The target is 2-hydroxymuconate tautomerase from Pseudomonadota.

Target sequence: MPVIRVSWFNDKTDAIKAEVAAELTNVLVQKTGVDKKWVYVIFEDVKPTDWAVAGEIFSPPASSD

Starting minibinder sequence: SPADYDFLRIEIDLGIPYTLLAVEIKDGHAIAVLEDEDGNVKELEVRLFAPKGFEAIRVDVSVDGSVLTITALFRKKPKHH

Backbone model:
Amino acid sequence: MPVIRVSWFNDKTDAIKAEVAAELTNVLVQKTGVDKKWVYVIFEDVKPTDWAVAGEIFSPPASSD
Amino acid sequence: SPADYDFLRIEIDLGIPYTLLAVEIKDGHAIAVLEDEDGNVKELEVRLFAPKGFEAIRVDVSVDGSVLTITALFRKKPKHH
Repeated sequence: MPVIRVSWFNDKTDAIKAEVAAELTNVLVQKTGVDKKWVYVIFEDVKPTDWAVAGEIFSPPASSD
Repeated sequence: SPADYDFLRIEIDLGIPYTLLAVEIKDGHAIAVLEDEDGNVKELEVRLFAPKGFEAIRVDVSVDGSVLTITALFRKKPKHH
């Protein structure tokens, strides 16, 4: 049972989620031939302070000194 | 601040194991070239869904068994004009 998981920051609209779910489902169907009724898309909305990389709360790349 | 950055992680279970042969980032898409255990090669093209006003500054693509993972980091574009 194919599952697509999308993780991103928690400021996304339902409209964008619907667009993403439809497009990703179509890609999987076209490339694998799976019946789309078996394709699941799960969104994980992440608060920026709940995201850590290399053991540190998210710290975007430095843009200036 | 997090307002100047965004991220996207997409995990796709393709159902069978693949080896990742190549990656191209083009026109807001990640194109992964995949080889299955029988030697069949295919491309998977995945839109990166960059938020309006943002550009991808880092894109990572990997395959672990049957799972393709795409991670993109976006940064808000500077305002010119």

All structures and binding outcomes here are computed predictions, not measurements.

## Step 1: L8A

Binder Leu8, on strand 1, rests against target Trp8. Would L8A hurt how this binder sticks to the target?

Result: Yes, it's predicted to hurt, so the starting design remains the parent sequence. Ala8 only grazes target Ser7 and Trp8. Binder Ile10 gains contact with target Val6, but that apparently cannot replace leucine's cover over the aromatic ring.

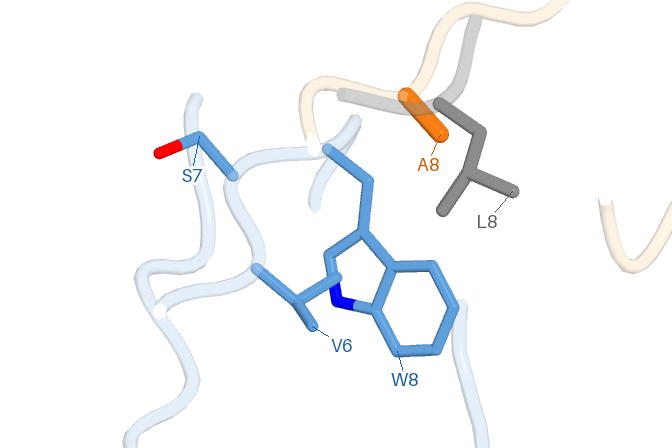
L8A beside target Val6, Ser7 and Trp8, with the old side chain gray, the new one orange and target residues blue. Throughout, dashed lines are the polar contacts of just the one model drawn; the description keeps to bonds found in a majority of the models.

## Step 2: E11M and R75Q

Binder Glu11, on strand 1, shares a backbone hydrogen bond with target Arg5, while binder Arg75, on strand 6, has no steady target contact. With E11M and R75Q, would you expect a stronger or weaker binder?

Result: Neither; predicted binding is comparable, and the parent sequence stays. Met11 keeps the hydrogen bond, and Gln75 remains unengaged. A bond between backbones probably depends little on this change of side chain.

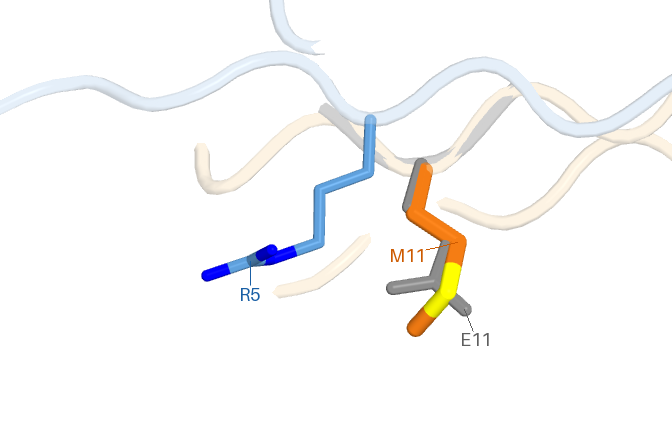
E11M beside target Arg5.

## Step 3: E45K

Binder Glu45, on strand 4, just brushes target Val27. How is binding affected by E45K?

Result: It isn't, really, in the prediction, and the mutation is set aside. Lys45 makes the same glancing contact, suggesting that charge matters little at this edge of the interface.

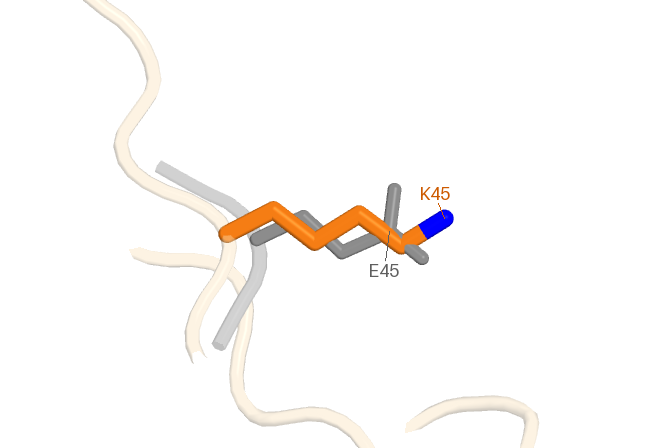
E45K, with no target residue near enough to draw.

## Step 4: D6L, F7I and E11K

On binder strand 1, Asp6 forms a salt bridge with target Lys12, near the like charge of target Asp11. Binder Phe7 nestles against target Ser7, Trp8, Phe9 and Trp51, and binder Glu11 pairs with the backbone of target Arg5. Do D6L, F7I and E11K leave binding better or worse than in the parent sequence?

Result: Far worse, as modelled, and none is kept. The binder can no longer be placed reliably on the target, so its new contacts are unknown. Losing the salt bridge may contribute, but this step cannot separate the mutations.

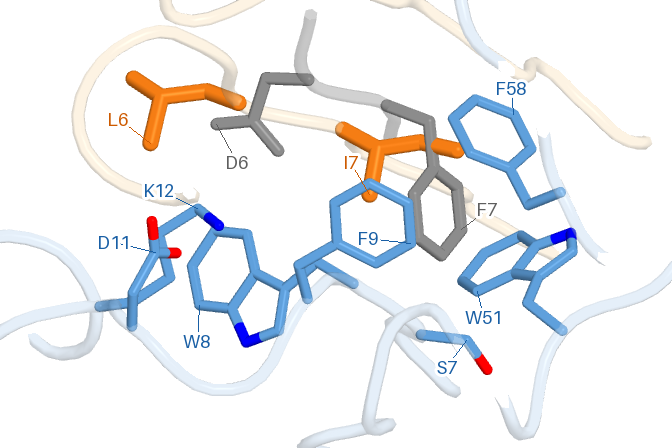
F7I and D6L among target Trp8, Phe9, Asp11, Lys12 and Trp51.

## Step 5: I57F

Binder Ile57, on strand 5, makes no lasting contact with the target. Which direction does binding move with I57F?

Result: Nowhere; predicted binding stays flat, and Ile57 is retained. Binder Leu73 picks up target Trp51, but Phe57 finds no steady partner, probably because it lies outside the main interface.

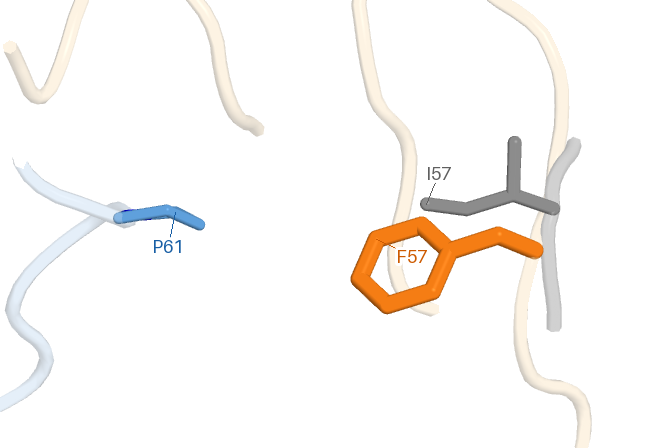
I57F near target Pro61.

## Step 6: L8I and F49N

Binder Leu8 lies against target Trp8, and binder Phe49, in a loop, covers Val20, Glu23 and Leu24 on a target helix. Would ordering L8I with F49N give you a better binder than you have now?

Result: No, an equivalent binder is predicted, so the parent sequence stands. Ile8 contacts both target Val6 and Trp8, whereas Asn49 only skims target Val20, and binder Leu44 loses target Val27. A gain on the strand may offset a loss on the helix, though both mutations could simply matter little.

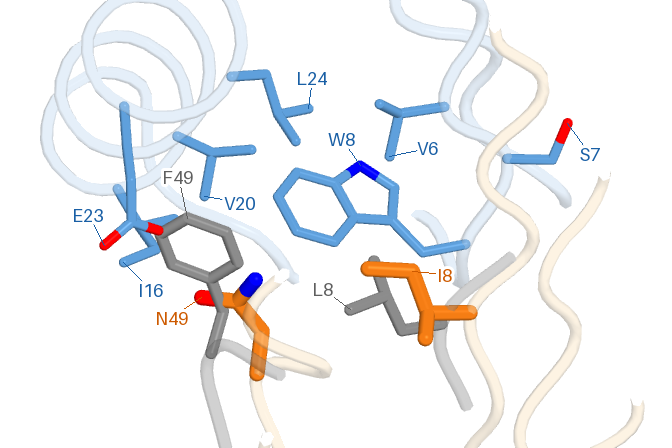
L8I and F49N with target Val6, Trp8, Val20, Glu23 and Leu24.

## Step 7: Y5F and R47K

Binder Tyr5, on strand 1, leans on target Phe58. Binder Arg47, on strand 4, forms salt bridges with target Glu19 and Glu23. Would Y5F and R47K hurt binding?

Result: No, likely no real effect, according to the prediction, and neither is carried forward. Phe5 still meets target Phe58. Lys47 bridges only to target Glu19, and binder Glu43 loses its backbone hydrogen bond to target Lys31. Keeping an aromatic ring and a positive charge seems sufficient.

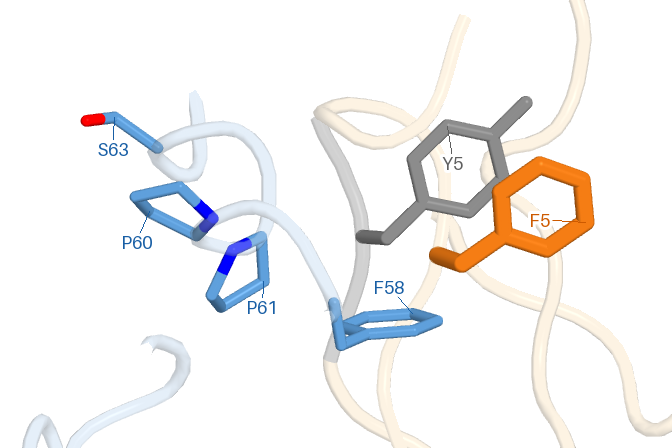
Y5F near target Phe58, Pro60 and Pro61.

## Step 8: Y5F and E45S

Binder Tyr5 contacts target Phe58, while binder Glu45 scarcely reaches target Val27. If Y5F and E45S were made, would you call the binder stronger or weaker?

Result: Neither; it is modelled as comparable, leaving the parent sequence unchanged. Phe5 and Ser45 reproduce the old contacts, so the tyrosine hydroxyl and the glutamate charge both appear dispensable.

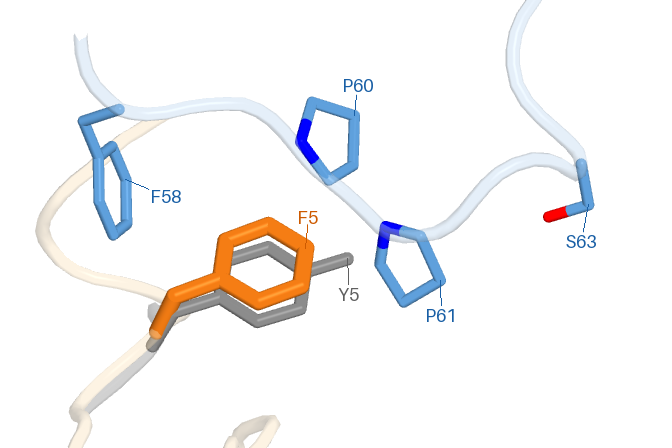
Y5F alongside target Phe58, Pro60, Pro61 and Ser63.

## Step 9: F7I and V46I

Binder Phe7 sits against target Ser7, Trp8, Phe9 and Trp51. Binder Val46, on strand 4, lightly touches target Leu24. How is binding affected by F7I and V46I?

Result: Positively, in the prediction, and this variant becomes the parent sequence. Ile7 retains target Trp8, Phe9 and Trp51. Ile46 presses against target Leu24 and Val27, while binder Leu44 gives up its contact with the latter. The extra carbon at binder position 46 may fill space beside the helix, but neither mutation can be credited alone.

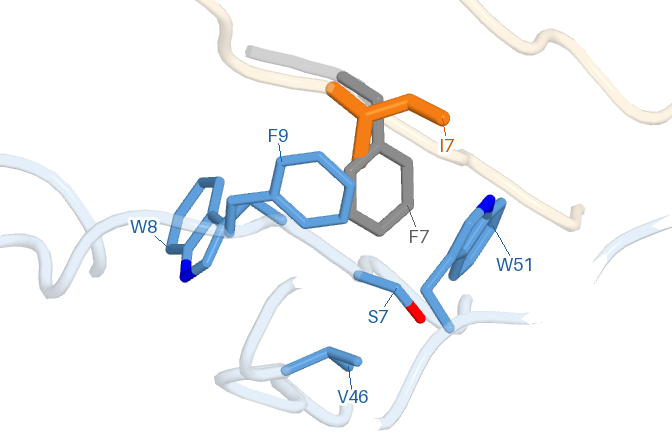
F7I among target Ser7, Trp8, Phe9 and Trp51.

## Step 10: D6L

Binder Asp6 now hydrogen-bonds to the backbone of target Phe9, besides bridging to target Lys12. Does D6L leave binding better or worse?

Result: Far worse, by prediction, so Asp6 stays. Leu6 holds no steady contact. Binder Tyr5 loses target Pro60 and binder Lys42 loses its hydrogen bond to target Lys31, although binder Arg47 gains packing against target Glu23. The likely cause is that leucine can supply neither of aspartate's polar interactions, which may also help explain step 4.

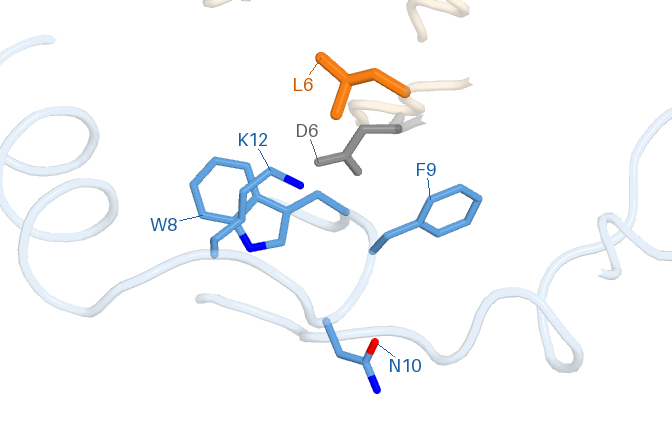
D6L beside target Trp8, Phe9, Asn10 and Lys12.

## Step 11: I12P

Binder Ile12, on strand 1, contacts Ile4 on the target's strand and Leu28 on its helix. Which direction does binding move with I12P?

Result: Downward, as computed, and the mutation is dropped. Pro12 keeps target Ile4 but loses Leu28. Target Val27 switches from binder Ile46 to Leu44, and binder Thr71 gains target Trp51. Proline probably lacks the reach to span strand and helix, and its constrained backbone suits a strand poorly.

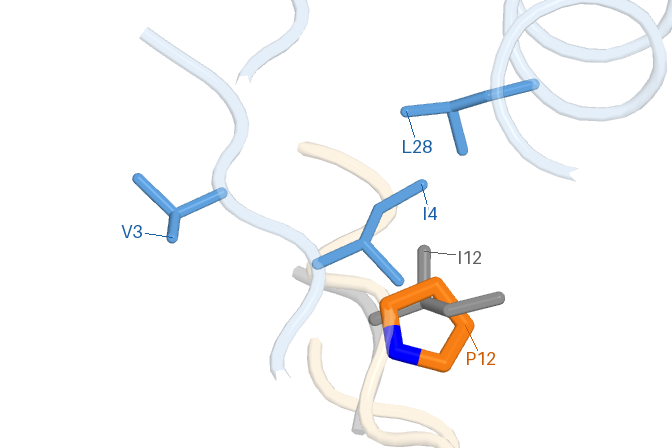
I12P with target Val3, Ile4 and Leu28.

## Step 12: I7M and I57V

Binder Ile7 fits against target Trp8, Phe9 and Trp51, while binder Ile57 grazes target Pro61. Would ordering I7M with I57V give you a better binder?

Result: No, an equivalent one is expected, and the parent sequence holds. Met7 contacts target Phe9, Trp51 and Phe58 and adds a backbone hydrogen bond with that Phe9. Val57 has no steady contact. This aromatic patch seems to accept more than one hydrophobic shape.

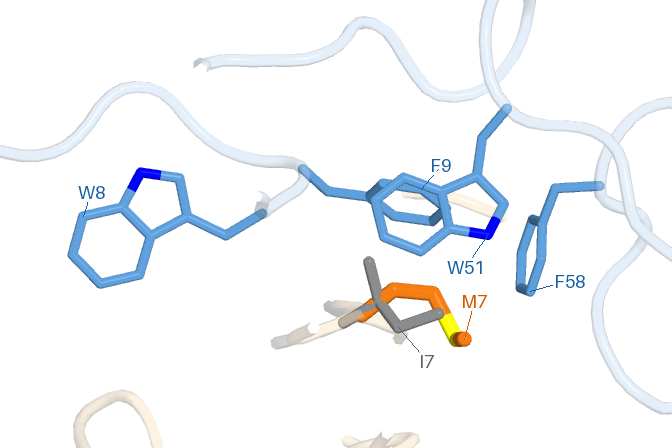
I7M among target Trp8, Phe9, Trp51 and Phe58.

## Step 13: R9P

Binder Arg9, midway along strand 1, shares a backbone hydrogen bond with target Ser7 and lies against target Trp51. Would R9P hurt how the binder sticks?

Result: Yes, it's predicted to hurt greatly, and Arg9 is kept. No dependable bound arrangement emerges. Proline has no backbone amide hydrogen to donate and tends to distort strands, so it probably disrupts the pairing between binder and target.

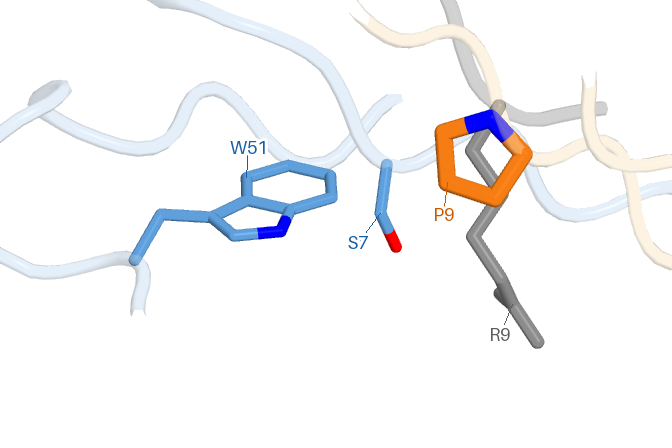
R9P beside target Ser7 and Trp51.

## Step 14: K42I

Binder Lys42, on strand 4, hydrogen-bonds to the backbone of target Lys31. With K42I, would you call the binder stronger or weaker?

Result: Stronger, as predicted, and K42I joins the parent sequence. Ile42 only brushes target Lys31 and Thr32. Binder Arg47 gains packing against target Glu23, while binder Glu43 loses its backbone hydrogen bond to target Lys31. These contacts do not clearly explain the gain; isoleucine's preference for strands may play a part.

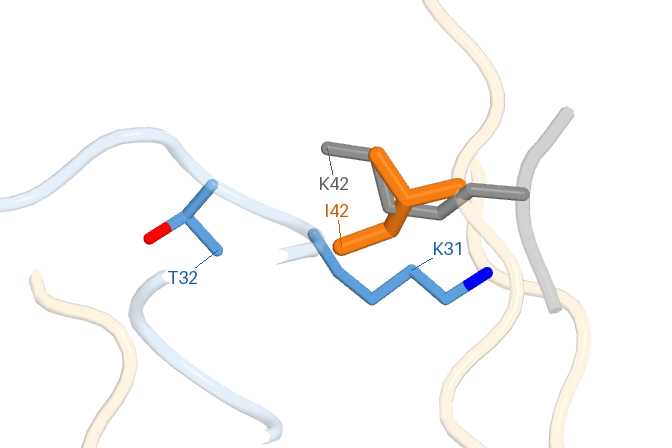
K42I near target Lys31 and Thr32.

## Step 15: D6V

Binder Asp6 pairs with target Lys12 but also sits near the negative charge of target Asp11. How is binding affected by D6V?

Result: Negatively, as modelled, so the parent sequence is unchanged. Val6 makes only faint contact with target Phe9. As with leucine, losing the salt bridge appears to outweigh any relief from charge repulsion.

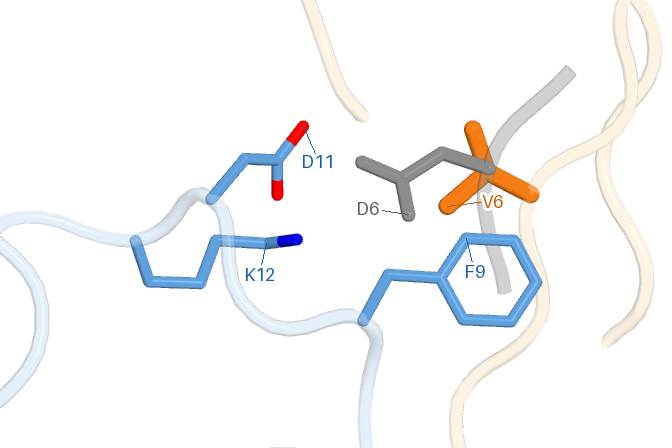
D6V beside target Phe9, Asp11 and Lys12.

## Step 16: I10V and E43H

Binder Ile10, on strand 1, lightly touches target Ile4, Arg5, Val6 and Leu24. Binder Glu43, on strand 4, skims target Lys31. Do I10V and E43H leave binding better or worse?

Result: Worse, in the prediction, and both are discarded. Val10 keeps the same light contacts, and His43 makes a backbone hydrogen bond to target Lys31, so the contacts do not explain the decline. The smaller valine might leave a gap, but either mutation could be responsible.

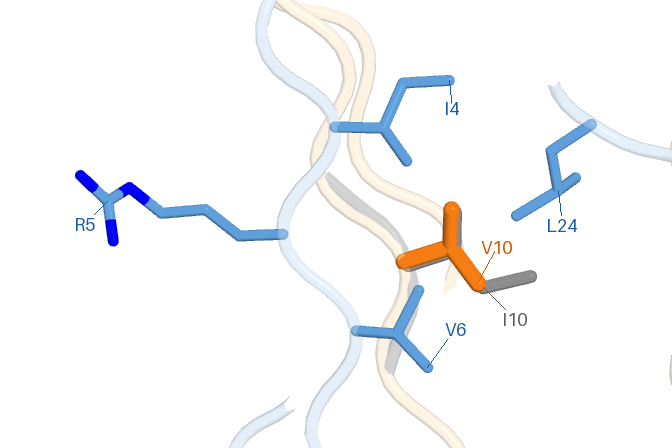
I10V with target Ile4, Arg5, Val6 and Leu24.

## Step 17: L8I, G28A and R47K

Binder Leu8 rests on target Trp8, and binder Gly28 lies in a loop without steady target contact. Binder Arg47 bridges to target Glu19 and Glu23, also lying against the latter. Would ordering L8I, G28A and R47K give you a better binder?

Result: Yes, a better binder is predicted, and all three enter the parent sequence. Ile8 contacts target Val6 as well as Trp8, Ala28 stays unengaged, and Lys47 keeps only the bridge to target Glu19. Binder Tyr5 loses packing against target Pro61, as does binder Ile46 against target Leu24 and Val27. Broader strand contact or a stiffer loop might help, but no mutation is isolated, and L8I and R47K each appear earlier in neutral pairs.

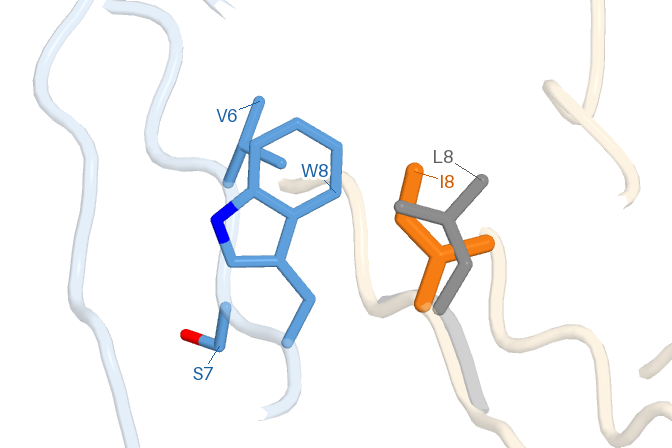
L8I beside target Val6, Ser7 and Trp8.

## The best design and what the target favors

The variant from step 17 ranks best overall and is predicted to bind far better than the start, with a confidently modelled interface. It carries F7I, L8I, G28A, K42I, V46I and R47K.

Final sequence: SPADYDIIRIEIDLGIPYTLLAVEIKDAHAIAVLEDEDGNVIELEIKLFAPKGFEAIRVDVSVDGSVLTITALFRKKPKHH

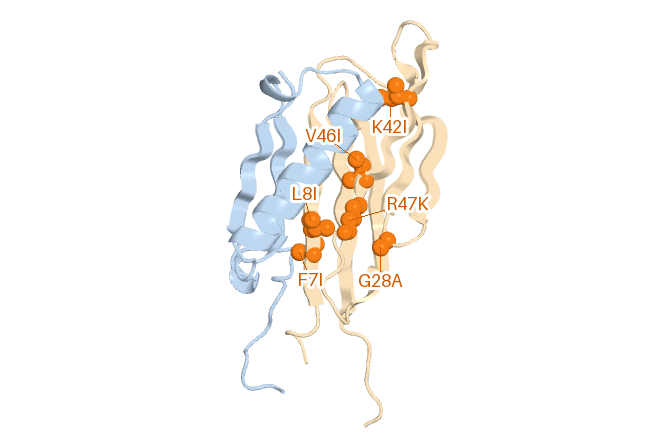
The final complex, with the target pale blue, the binder pale orange and side chains that differ from the start as orange spheres.

The predictions favor a binder whose first strand pairs with the target's, joining the backbones of binder Arg9, Glu11 and Asp13 to target Ser7, Arg5 and Val3. Hydrophobic side chains accompany this pairing. Binder position 7 takes isoleucine or methionine against target Phe9 and Trp51, position 8 suits isoleucine or leucine against target Trp8, and binder Ile12 spans target Ile4 and Leu28. At binder position 6, the predictions favor aspartate facing target Lys12.

Around this strand, an aromatic ring at binder position 5 and binder Leu73 meet target Phe58, while arginine or lysine at binder position 47 pairs with target Glu19. Binder Leu44 and Phe49 lie along the target helix, though Phe49 is replaceable when L8I accompanies the change. Isoleucine is favored over lysine at binder position 42, and binder positions 45, 57 and 75 seem tolerant of the mutations tried.

The predictions argue against proline at binder positions 9 and 12, against shrinking position 8 to alanine, against combining I10V with E43H, and against trading binder Asp6 for a hydrophobic residue.